The target is argininosuccinate lyase 2 (argH2) from Mesorhizobium japonicum: ATELQRHSIPIPETWLATSIRDVENILAHGTLPVVVKPVSGSGSSGVRLCDSAAAAIAGFNSAKSVLQDQVDLPSPDILIQQYVEGKEYSAEIIAYDGKLHCLGILAKHKGPPPCFVEVGHDFPAPLLEPSLQELASFASGAVSALGLEFGPAHVEFVITESGPVIIEVNPRLAGGMIPVMLSHALGTSILDMVIRLYA

The starting antibody Fv, with each chain numbered sequentially: VH: QITLKESGPTLVKPTQTLTLTCTVSGFSLGSLGMHWIRQPPGKALEWLGVIYSNGSTYYNAAFMSRLTITKDNSKNQVVLTMNNMDPVDTATYYCARKQWLVGYFDYWGQGTLVTVSS VL: DIQMTQSPSSLSASVGDRVTITCKASQDIRNLVAWYQQKPGKAPKLLIYDASRLETGVPDRFSGSGYGTDFTFTISSLQPEDIATYFCQQYYNLPYTFGQGTKLEIK

In silico complex, binder last:
């Protein structure tokens, strides 16, 4: 997230918290609602929408528990991020030889707040070609700005009334069934493509 | 008040490079993309390309070999560069904007006529 | 590329007349058509989007209809200030493409 700000790419305000005191300080100066989530994790594990300080503290403790189960660290870091409302999408991008190839745009389906459990994806997103091109160009711009020259990238973003906002850029294949869905839809193995690229 | 205004030379010789500037006000180039569209005399408008809010571009395949669109958000300016101009490129050139994920343009500049002749 | 064929190329009508202009797309484009008004020496102005929806501030004598390949733009009662060229635009696929325009004159 911070690297994207240096390249003037829209991202939600994001803070790192290591203690309940950090959470309280962030909320004293920030705008609710916020999303509280572990620094690392799979799917939406430990992710919680919080509309009060009490909810944010509870979300911090819950996210910290998730990190301790996955990583045995004394004080794992928790992300607190401004909630951004809008339609959520992801892009699967392959960087090779200075070129970026967008394999597809997916629409995300989430469960109800506050936990936002991911319940599925549509590929391709139910958008027409000009809109898919706009999202592909936006996502590719973010990957290029981060300097990823080789390998896969999974980009998550939200379309707001004021335009697209990057939520996350991961230099890896998407999790879950997305690589399988894309391989089936495209008629080629996505994993095989990535193995051949080295990364 | 939203305004878009094209500026640049009105006469270009064949093979020369055209450079046009679109100056905007009333909105941020960091929020919305900017499109270039031209209209040859007596003919339909032709969409040339776009520069998006994050600086990425997309060009009409018919023009992409000669076309570059750049911008400077702090100056509120978008610049069209078209190489190797030919008399068939004589047209009125417009900049236009649109909202994300819609395909129609809500604001246009008045346009500037560019004549390409010896 | 999707071709937009507009007719008629010019039209002359009296104040108060009902005016109809058509666009035909070379393929099914659903309702993804906009209509613009361009007065001489002025920027184009958006009137209709999504085939039938009126842009804010546009008088209700302007209307549009259609789905698929055949689209109609109508001025229900022509006014003197409606002298302009009118054109359609598709936004189903890139590149965006436009009709050739209809020049409307008052008798």
């Amino acid at each position: 997230a911070t690297e994207l700000q240096r390249h003037s790419i829209p991202i939600p305000e994001t803070w790192l918290a290591t203690s309940i005191r950090d959470v309280e300080n962030i909320l004293a100066h920030g705008t609710l609602p916020v999303v509280v989530k572990p620094v690392s994790g799979s799917g939406s594990s430990g992710v919680r929408l919080c509309d009060s300080a009490a909810a944010a503290i509870a979300g911090f403790n819950s996210a910290k528990s998730v990190l301790q189960d996955q990583v045995d660290l004394p004080s794992p870091d928790i992300l607190i991020q401004q909630y951004v409302e809008g339609k959520e999408y992801s892009a699967e991008i392959i960087a090779y030889d200075g070129k970026l190839h967008c394999l597809g745009i997916l629409a995300k389906h989430k469960g109800p707040p506050p936990c936002f459990v991911e319940v599925g994806h549509d590929f391709p997103a139910p958008l027409l070609e000009p809109s898919l091109q706009e999202l592909a160009s936006f996502a590719s711009g973010a990957v290029s700005a981060l300097g990823l020259e080789f390998g896969p990238a999974h980009v998550e973003f939200v379309i707001t009334e004021s335009g697209p906002v990057i939520i996350e850029v991961n230099p890896r294949l998407a999790g879950g069934m997305i690589p399988v869905m894309l391989s089936h839809a495209l008629g080629t193995s996505i994993l095989d493509m990535v193995i051949r690229l080295y990364a | 008040q939203i305004t878009l205004k094209e500026s640049g030379p009105t006469l270009v010789k064949p093979t020369q490079t055209l450079t046009l500037t679109c100056t905007v006000s009333g909105f941020s180039l960091g929020s919305l993309g900017m499109h270039w569209i031209r209209q040859p005399p007596g003919k339909a408008l032709e969409w040339l390309g776009v520069i998006y809010s994050n600086g990425s571009t997309y060009y009409n395949a018919a023009f992409m070999s000669r076309l570059t669109i750049t911008k400077d958000n702090s100056k509120n300016q978008v610049v069209l560069t078209m190489n190797n101009m030919d008399p068939v490129d004589t047209a009125t050139y417009y900049c236009a904007r649109k909202q994300w994920l819609v395909g129609y343009f809500d604001y246009w500049g008045q346009g500037t006529l560019v004549t390409v002749s010896s | 590329d999707i071709q937009m064929t507009q007719s008629p190329s010019s039209l002359s009508a009296s104040v108060g007349d009902r005016v109809t202009i058509t666009c035909k797309a070379s393929q099914d484009i659903r309702n993804l058509v906009a209509w613009y008004q361009q007065k001489p020496g002025k920027a184009p102005k958006l009137l209709i989007y999504d085939a039938s929806r009126l842009e804010t501030g546009v008088p209700d004598r302007f209307s549009g209809s259609g789905y698929g390949t055949d689209f109609t733009f109508t001025i229900s009662s022509l006014q003197p200030e409606d002298i302009a060229t009118y054109f359609c635009q598709q936004y189903y696929n890139l590149p965006y493409t436009f009709g050739q325009g209809t020049k409307l004159e008052i008798k």

All structures and binding effects here are computed predictions, not experimental measurements.

Are heavy-chain Leu32Gln and Tyr58Gln tolerated together without loss of affinity? Yes, predicted affinity is about unchanged. In CDR-H1, Leu32 has no stable contact, and Gln32 only grazes target Ser162, Gly163 and Pro164. In CDR-H2, position 58 trades packing against target Gln133 for a hydrogen bond. Contacts appear with target Ser8 and Pro10, while heavy-chain Asn54 leaves target Phe138, so gains and losses may cancel. The starting sequence remains the working design.

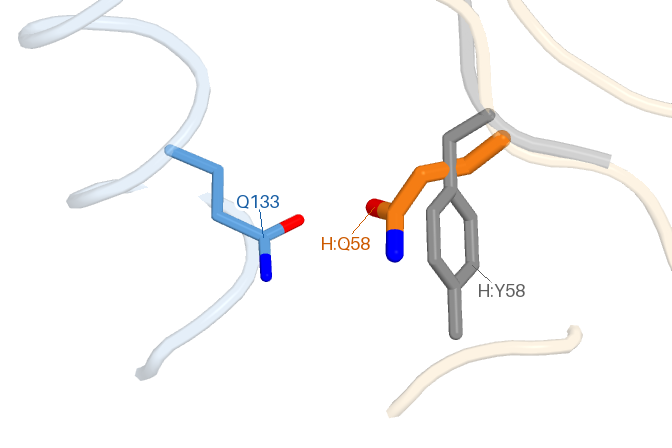
Heavy-chain Tyr58Gln beside target Gln133, with the old side chain gray, the new one orange and the target blue. These views use one predicted model apiece and draw its polar contacts as dashes; the description keeps to bonds found in a majority of the models.

Is binding preserved, improved or reduced following light-chain Leu32Tyr and Tyr96Trp? It is predicted to be preserved. Beforehand, Leu32 in CDR-L1 rests against target Leu128, and Tyr96 in CDR-L3 against target Pro130. The mutant cannot be placed reliably on the target, so its contacts are unknown. The pair is not kept.

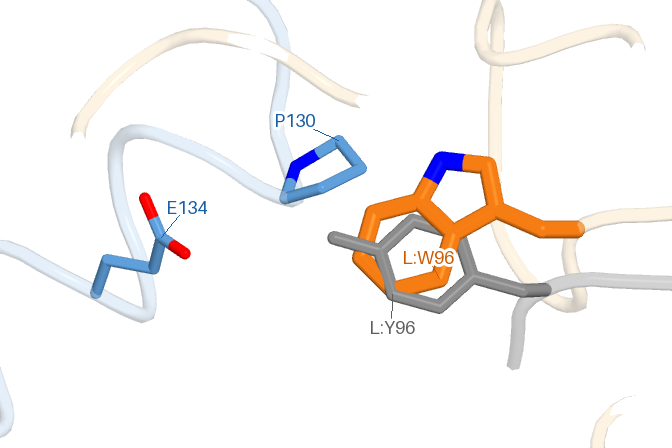
Light-chain Tyr96Trp with target Pro130 and Glu134.

What do heavy-chain Leu32Tyr and Tyr52Trp do to affinity? They raise it, in the prediction. Unlike leucine, Tyr32 hydrogen-bonds to the target backbone at Ser162 and Gly163 and packs against Pro164. In CDR-H2, Trp52 retains the tyrosine's packing against target Glu134 and Ser137, adding packing and a hydrogen bond at Gln133. Both new side chains combine a broad ring with a hydrogen-bond donor, which plausibly suits this partly polar surface. Nearby, heavy-chain Ser53 gains hydrogen bonds to target Ser137, while heavy-chain Asn54 and Tyr58 lose contacts. Neither mutation can be credited alone, and both enter the working design.

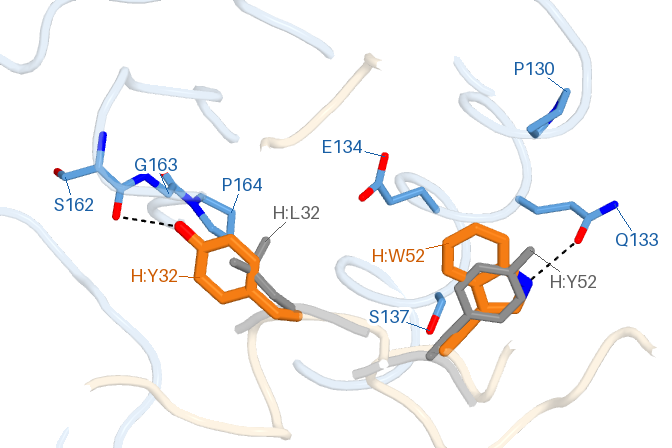
Heavy-chain Tyr52Trp and Leu32Tyr with target Gln133, Glu134, Ser137 and Ser162 to Pro164.

Is the light-chain Leu94Ile design worse at binding than the working design? No, their predicted binding is comparable. Either side chain at this CDR-L3 position lies against target Pro130, suggesting that the contact tolerates a change in hydrophobic branching. Leu94 stays.

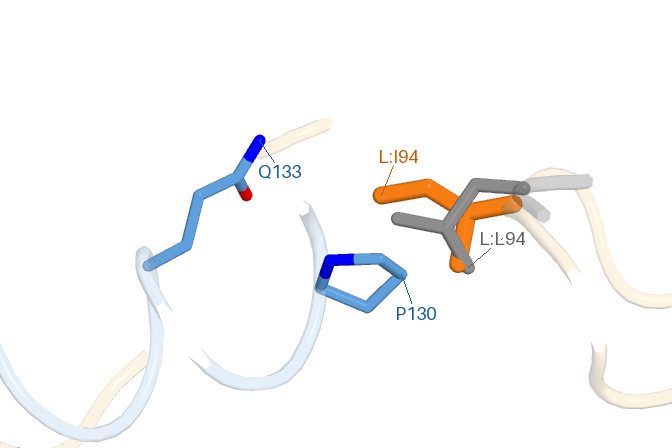
Light-chain Leu94Ile with target Pro130 and Gln133.

Is there any binding benefit from light-chain Arg30Val? Neither benefit nor harm is predicted. Arg30 in CDR-L1 only brushes target Leu128, and the shorter valine makes no lasting contact, so there is probably little to lose. A hydrogen bond appears between the heavy-chain Leu101 backbone and target Ser131, to no evident advantage. Arg30 is retained.

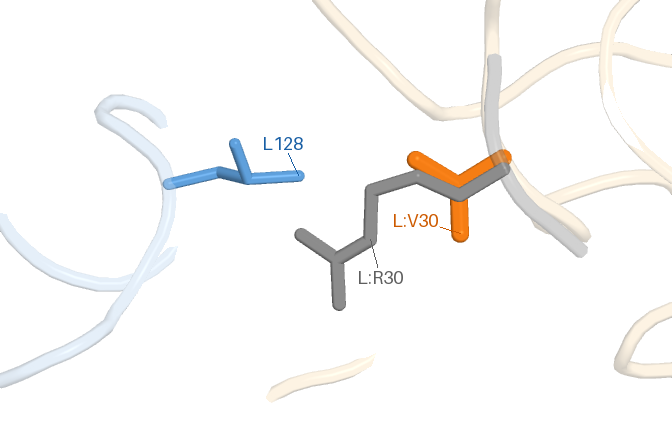
Light-chain Arg30Val with target Leu128.

Is light-chain Leu32Trp tolerated without loss of affinity? Yes, computed affinity stays about level. In the working design, Leu32 only skims target Leu128, whereas the larger tryptophan packs against it. Heavy-chain Ser28 and Ser31 also pick up contacts with target Ser8 and Pro10. The contacts do not explain why this brings no gain, and the mutation is set aside.

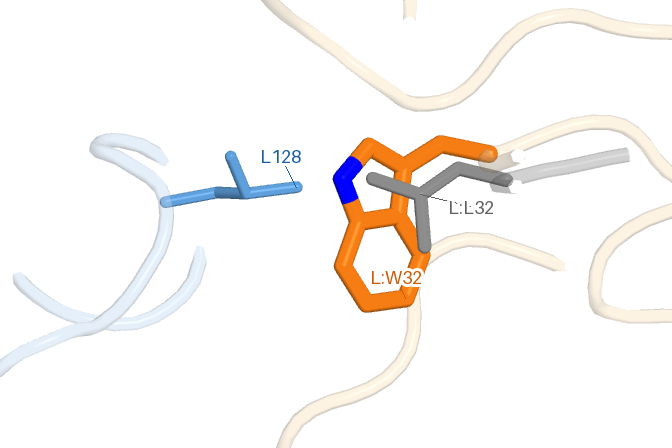
Light-chain Leu32Trp with target Leu128.

Is binding preserved, improved or reduced following light-chain Leu32Tyr alone? Predicted binding improves. The ring turns a glancing contact with target Leu128 into packing, and the heavy-chain Leu101 backbone hydrogen-bonds to target Ser131. Yet tryptophan also packs here, and Arg30Val yields the same bond, both without benefit. Tyrosine's size and polar tip may simply fit better. Its neutral result alongside Tyr96Trp could reflect either that partner or the different heavy chain. Light-chain Tyr32 joins the working design.

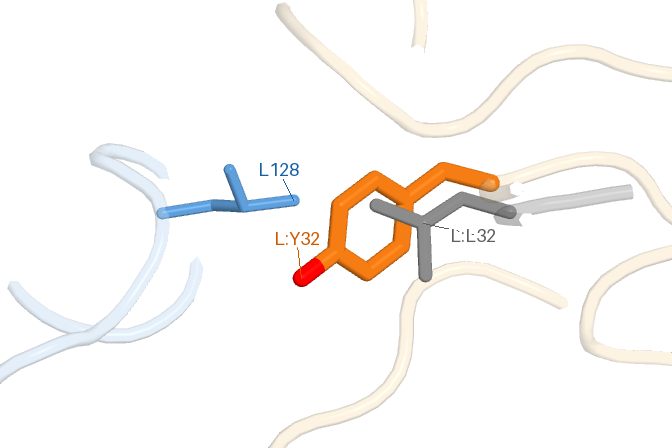
Light-chain Leu32Tyr with target Leu128.

What does heavy-chain Gln99Asn do to affinity? It lowers predicted affinity sharply. Gln99 in CDR-H3 makes only marginal contact with target Glu134 and Glu161, and the mutant has no dependable modelled pose, so contacts cannot explain the loss. Because heavy-chain Lys98 and Trp100 on either side both engage the target, shortening this side chain may disturb the loop that positions them. Gln99 stays.

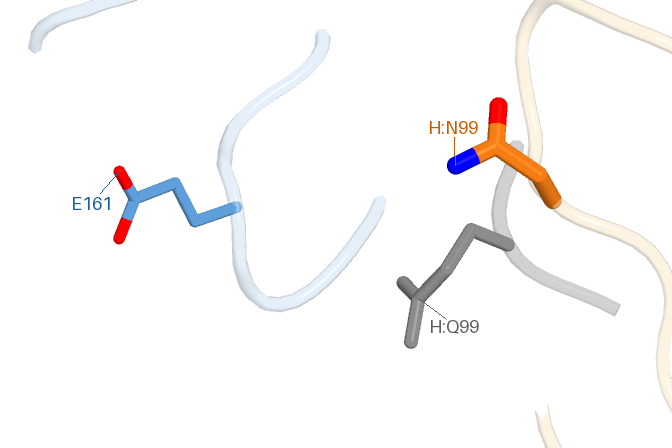
Heavy-chain Gln99Asn with target Glu161.

Does the heavy-chain Asn54Ala design bind worse than the working design? No, the two are predicted to be similar. Alanine at this CDR-H2 position keeps the backbone hydrogen bond and packing with target Ser137 but gives up the side-chain hydrogen bond. Heavy-chain Ser53 also loses its bonds to target Ser137 and Phe138. These polar contacts appear dispensable, perhaps because water can replace them. The working design is unchanged.

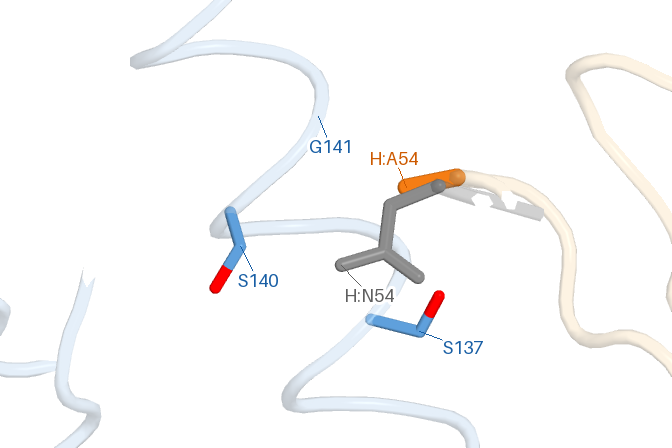
Heavy-chain Asn54Ala with target Ser137, Ser140 and Gly141.

Does heavy-chain Trp52Asn bring any binding benefit? None, and it is predicted to be a serious liability. Tryptophan spans target Gln133, Glu134 and Ser137 and hydrogen-bonds to Gln133, while the small asparagine reaches only Ser137. Heavy-chain Ser31, Tyr32 and Ser53 lose contacts too, and new ones, including those with target Gly141 and Leu127, do not compensate. The broad ring probably helps seat the antibody on this helix. Trp52 is kept.

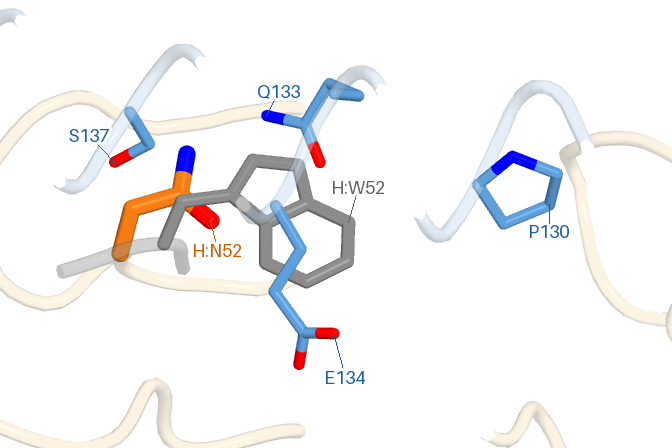
Heavy-chain Trp52Asn with target Pro130, Gln133, Glu134 and Ser137.

Is heavy-chain Asn54Gly tolerated without loss of affinity? Yes, and predicted affinity even improves. Glycine keeps only the backbone hydrogen bond to target Ser137, shedding asparagine's packing and side-chain bond. Heavy-chain Ser53 loses the same bonds as with alanine, but here heavy-chain Ser56 gains one to target Ser137. Since alanine gives no benefit, glycine's extra backbone freedom may be what lets the loop settle more favorably. Gly54 is carried forward.

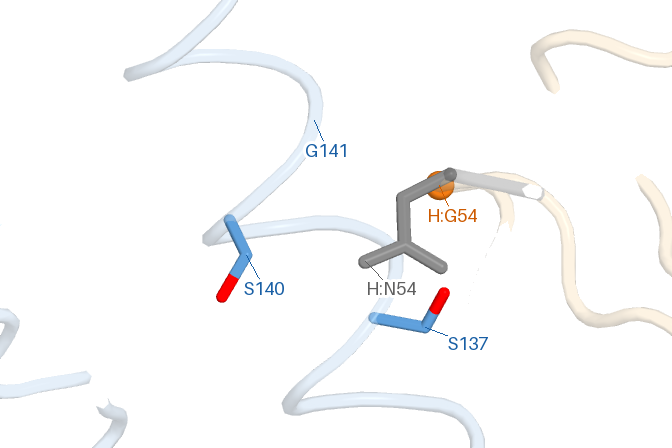
Heavy-chain Asn54Gly with target Ser137, Ser140 and Gly141.

Is binding preserved, improved or reduced following heavy-chain Ser56Gln? It is expected to be preserved. Both residues hydrogen-bond from CDR-H2 to target Ser137, and glutamine also packs against it. The cost of ordering a longer side chain may offset that extra contact. Ser56 remains.

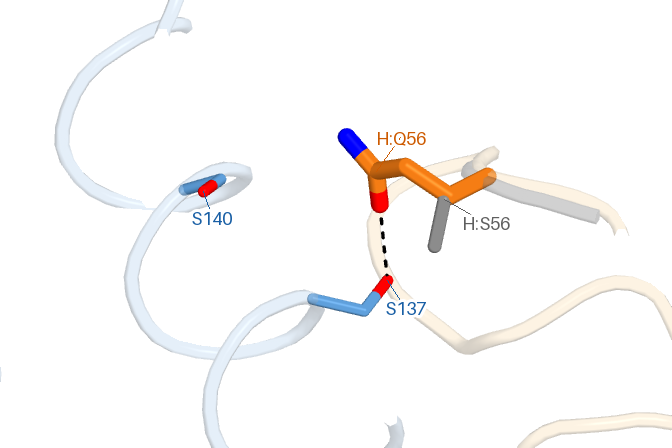
Heavy-chain Ser56Gln with target Ser137 and Ser140.

What do heavy-chain Ser56Tyr and Gln99His do to affinity? Together they greatly lower computed affinity. Ser56 hydrogen-bonds to target Ser137 and Gln99 grazes target Glu134 and Glu161, but their replacements cannot be placed with confidence. The Gln99Asn result casts suspicion on position 99, although a bulky ring at 56 could also be responsible. Neither mutation is adopted.

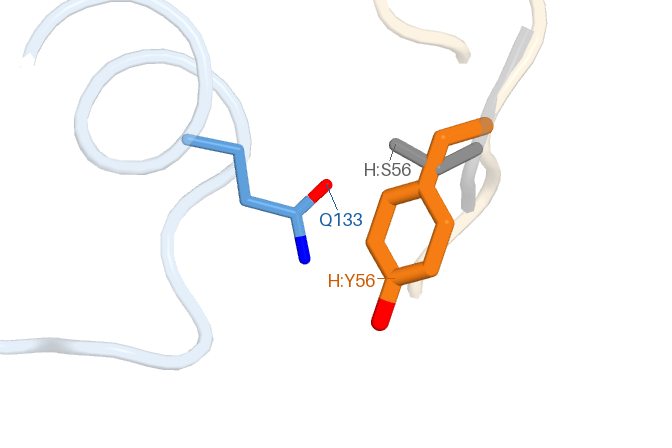
Heavy-chain Ser56Tyr with target Gln133.

Is the light-chain Asn93Phe design worse at binding than the working design? No, they are comparable in the prediction. Asn93 in CDR-L3 lightly touches target Glu129 and Pro130, and phenylalanine finds no consistent partner, so its hydrophobic surface seems to go unused. Asn93 stays.

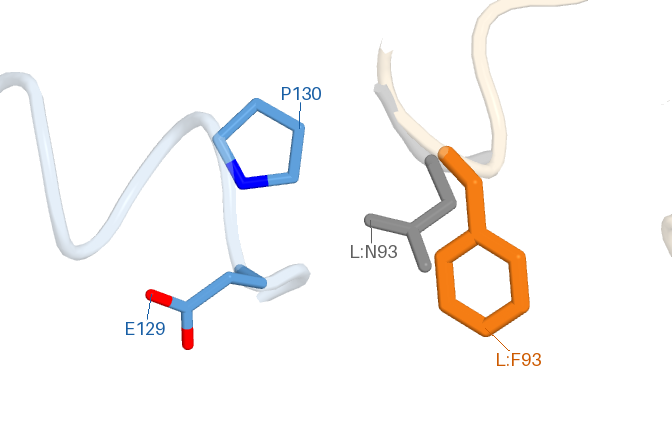
Light-chain Asn93Phe with target Glu129 and Pro130.

The best design overall carries heavy-chain Leu32Tyr, Tyr52Trp and Asn54Gly with light-chain Leu32Tyr. It is predicted to bind far better than the start, and its interface is modelled with moderate confidence.

Its sequence: VH: QITLKESGPTLVKPTQTLTLTCTVSGFSLGSYGMHWIRQPPGKALEWLGVIWSGGSTYYNAAFMSRLTITKDNSKNQVVLTMNNMDPVDTATYYCARKQWLVGYFDYWGQGTLVTVSS VL: DIQMTQSPSSLSASVGDRVTITCKASQDIRNYVAWYQQKPGKAPKLLIYDASRLETGVPDRFSGSGYGTDFTFTISSLQPEDIATYFCQQYYNLPYTFGQGTKLEIK

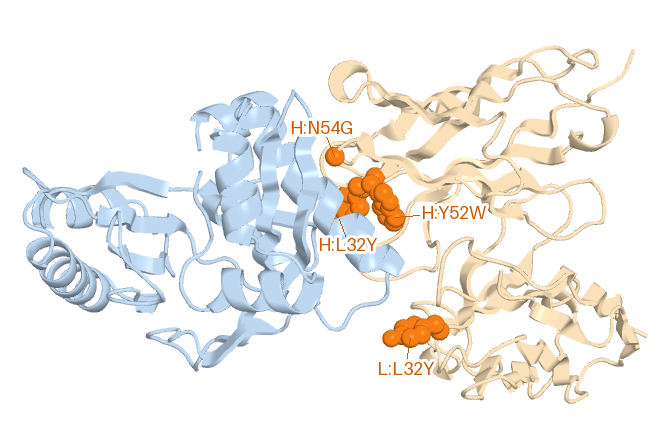
The whole final complex, with the target pale blue, the antibody pale orange and side chains that differ from the start as orange spheres.

For this target, the predictions favor a binder that covers the helix from Glu129 to Phe138 and reaches the loop around Ser162. At the center, heavy-chain Lys98 forms a salt bridge with target Glu134, while heavy-chain Trp100 and Leu101 cover a hydrophobic patch including target Leu135, Phe138 and Ile159. This suggests a positive charge beside large nonpolar side chains, though no design varies these positions.

Around that center, the favored heavy-chain residues are tryptophan at 52 along the helix, tyrosine at 32 bonding to the target loop's backbone (introduced only together with Trp52), glycine at 54, and a hydrogen-bonding serine or glutamine at 56. On the light chain, the predictions favor tyrosine at 32, joining Tyr92 against target Leu128, and accept leucine or isoleucine at 94, joining Tyr96 against target Pro130.

They argue against shrinking heavy-chain Trp52 to asparagine or replacing heavy-chain Gln99, however slight the latter's contacts look. They also show no reward for hydrophobic replacements at the peripheral light-chain positions 30 and 93.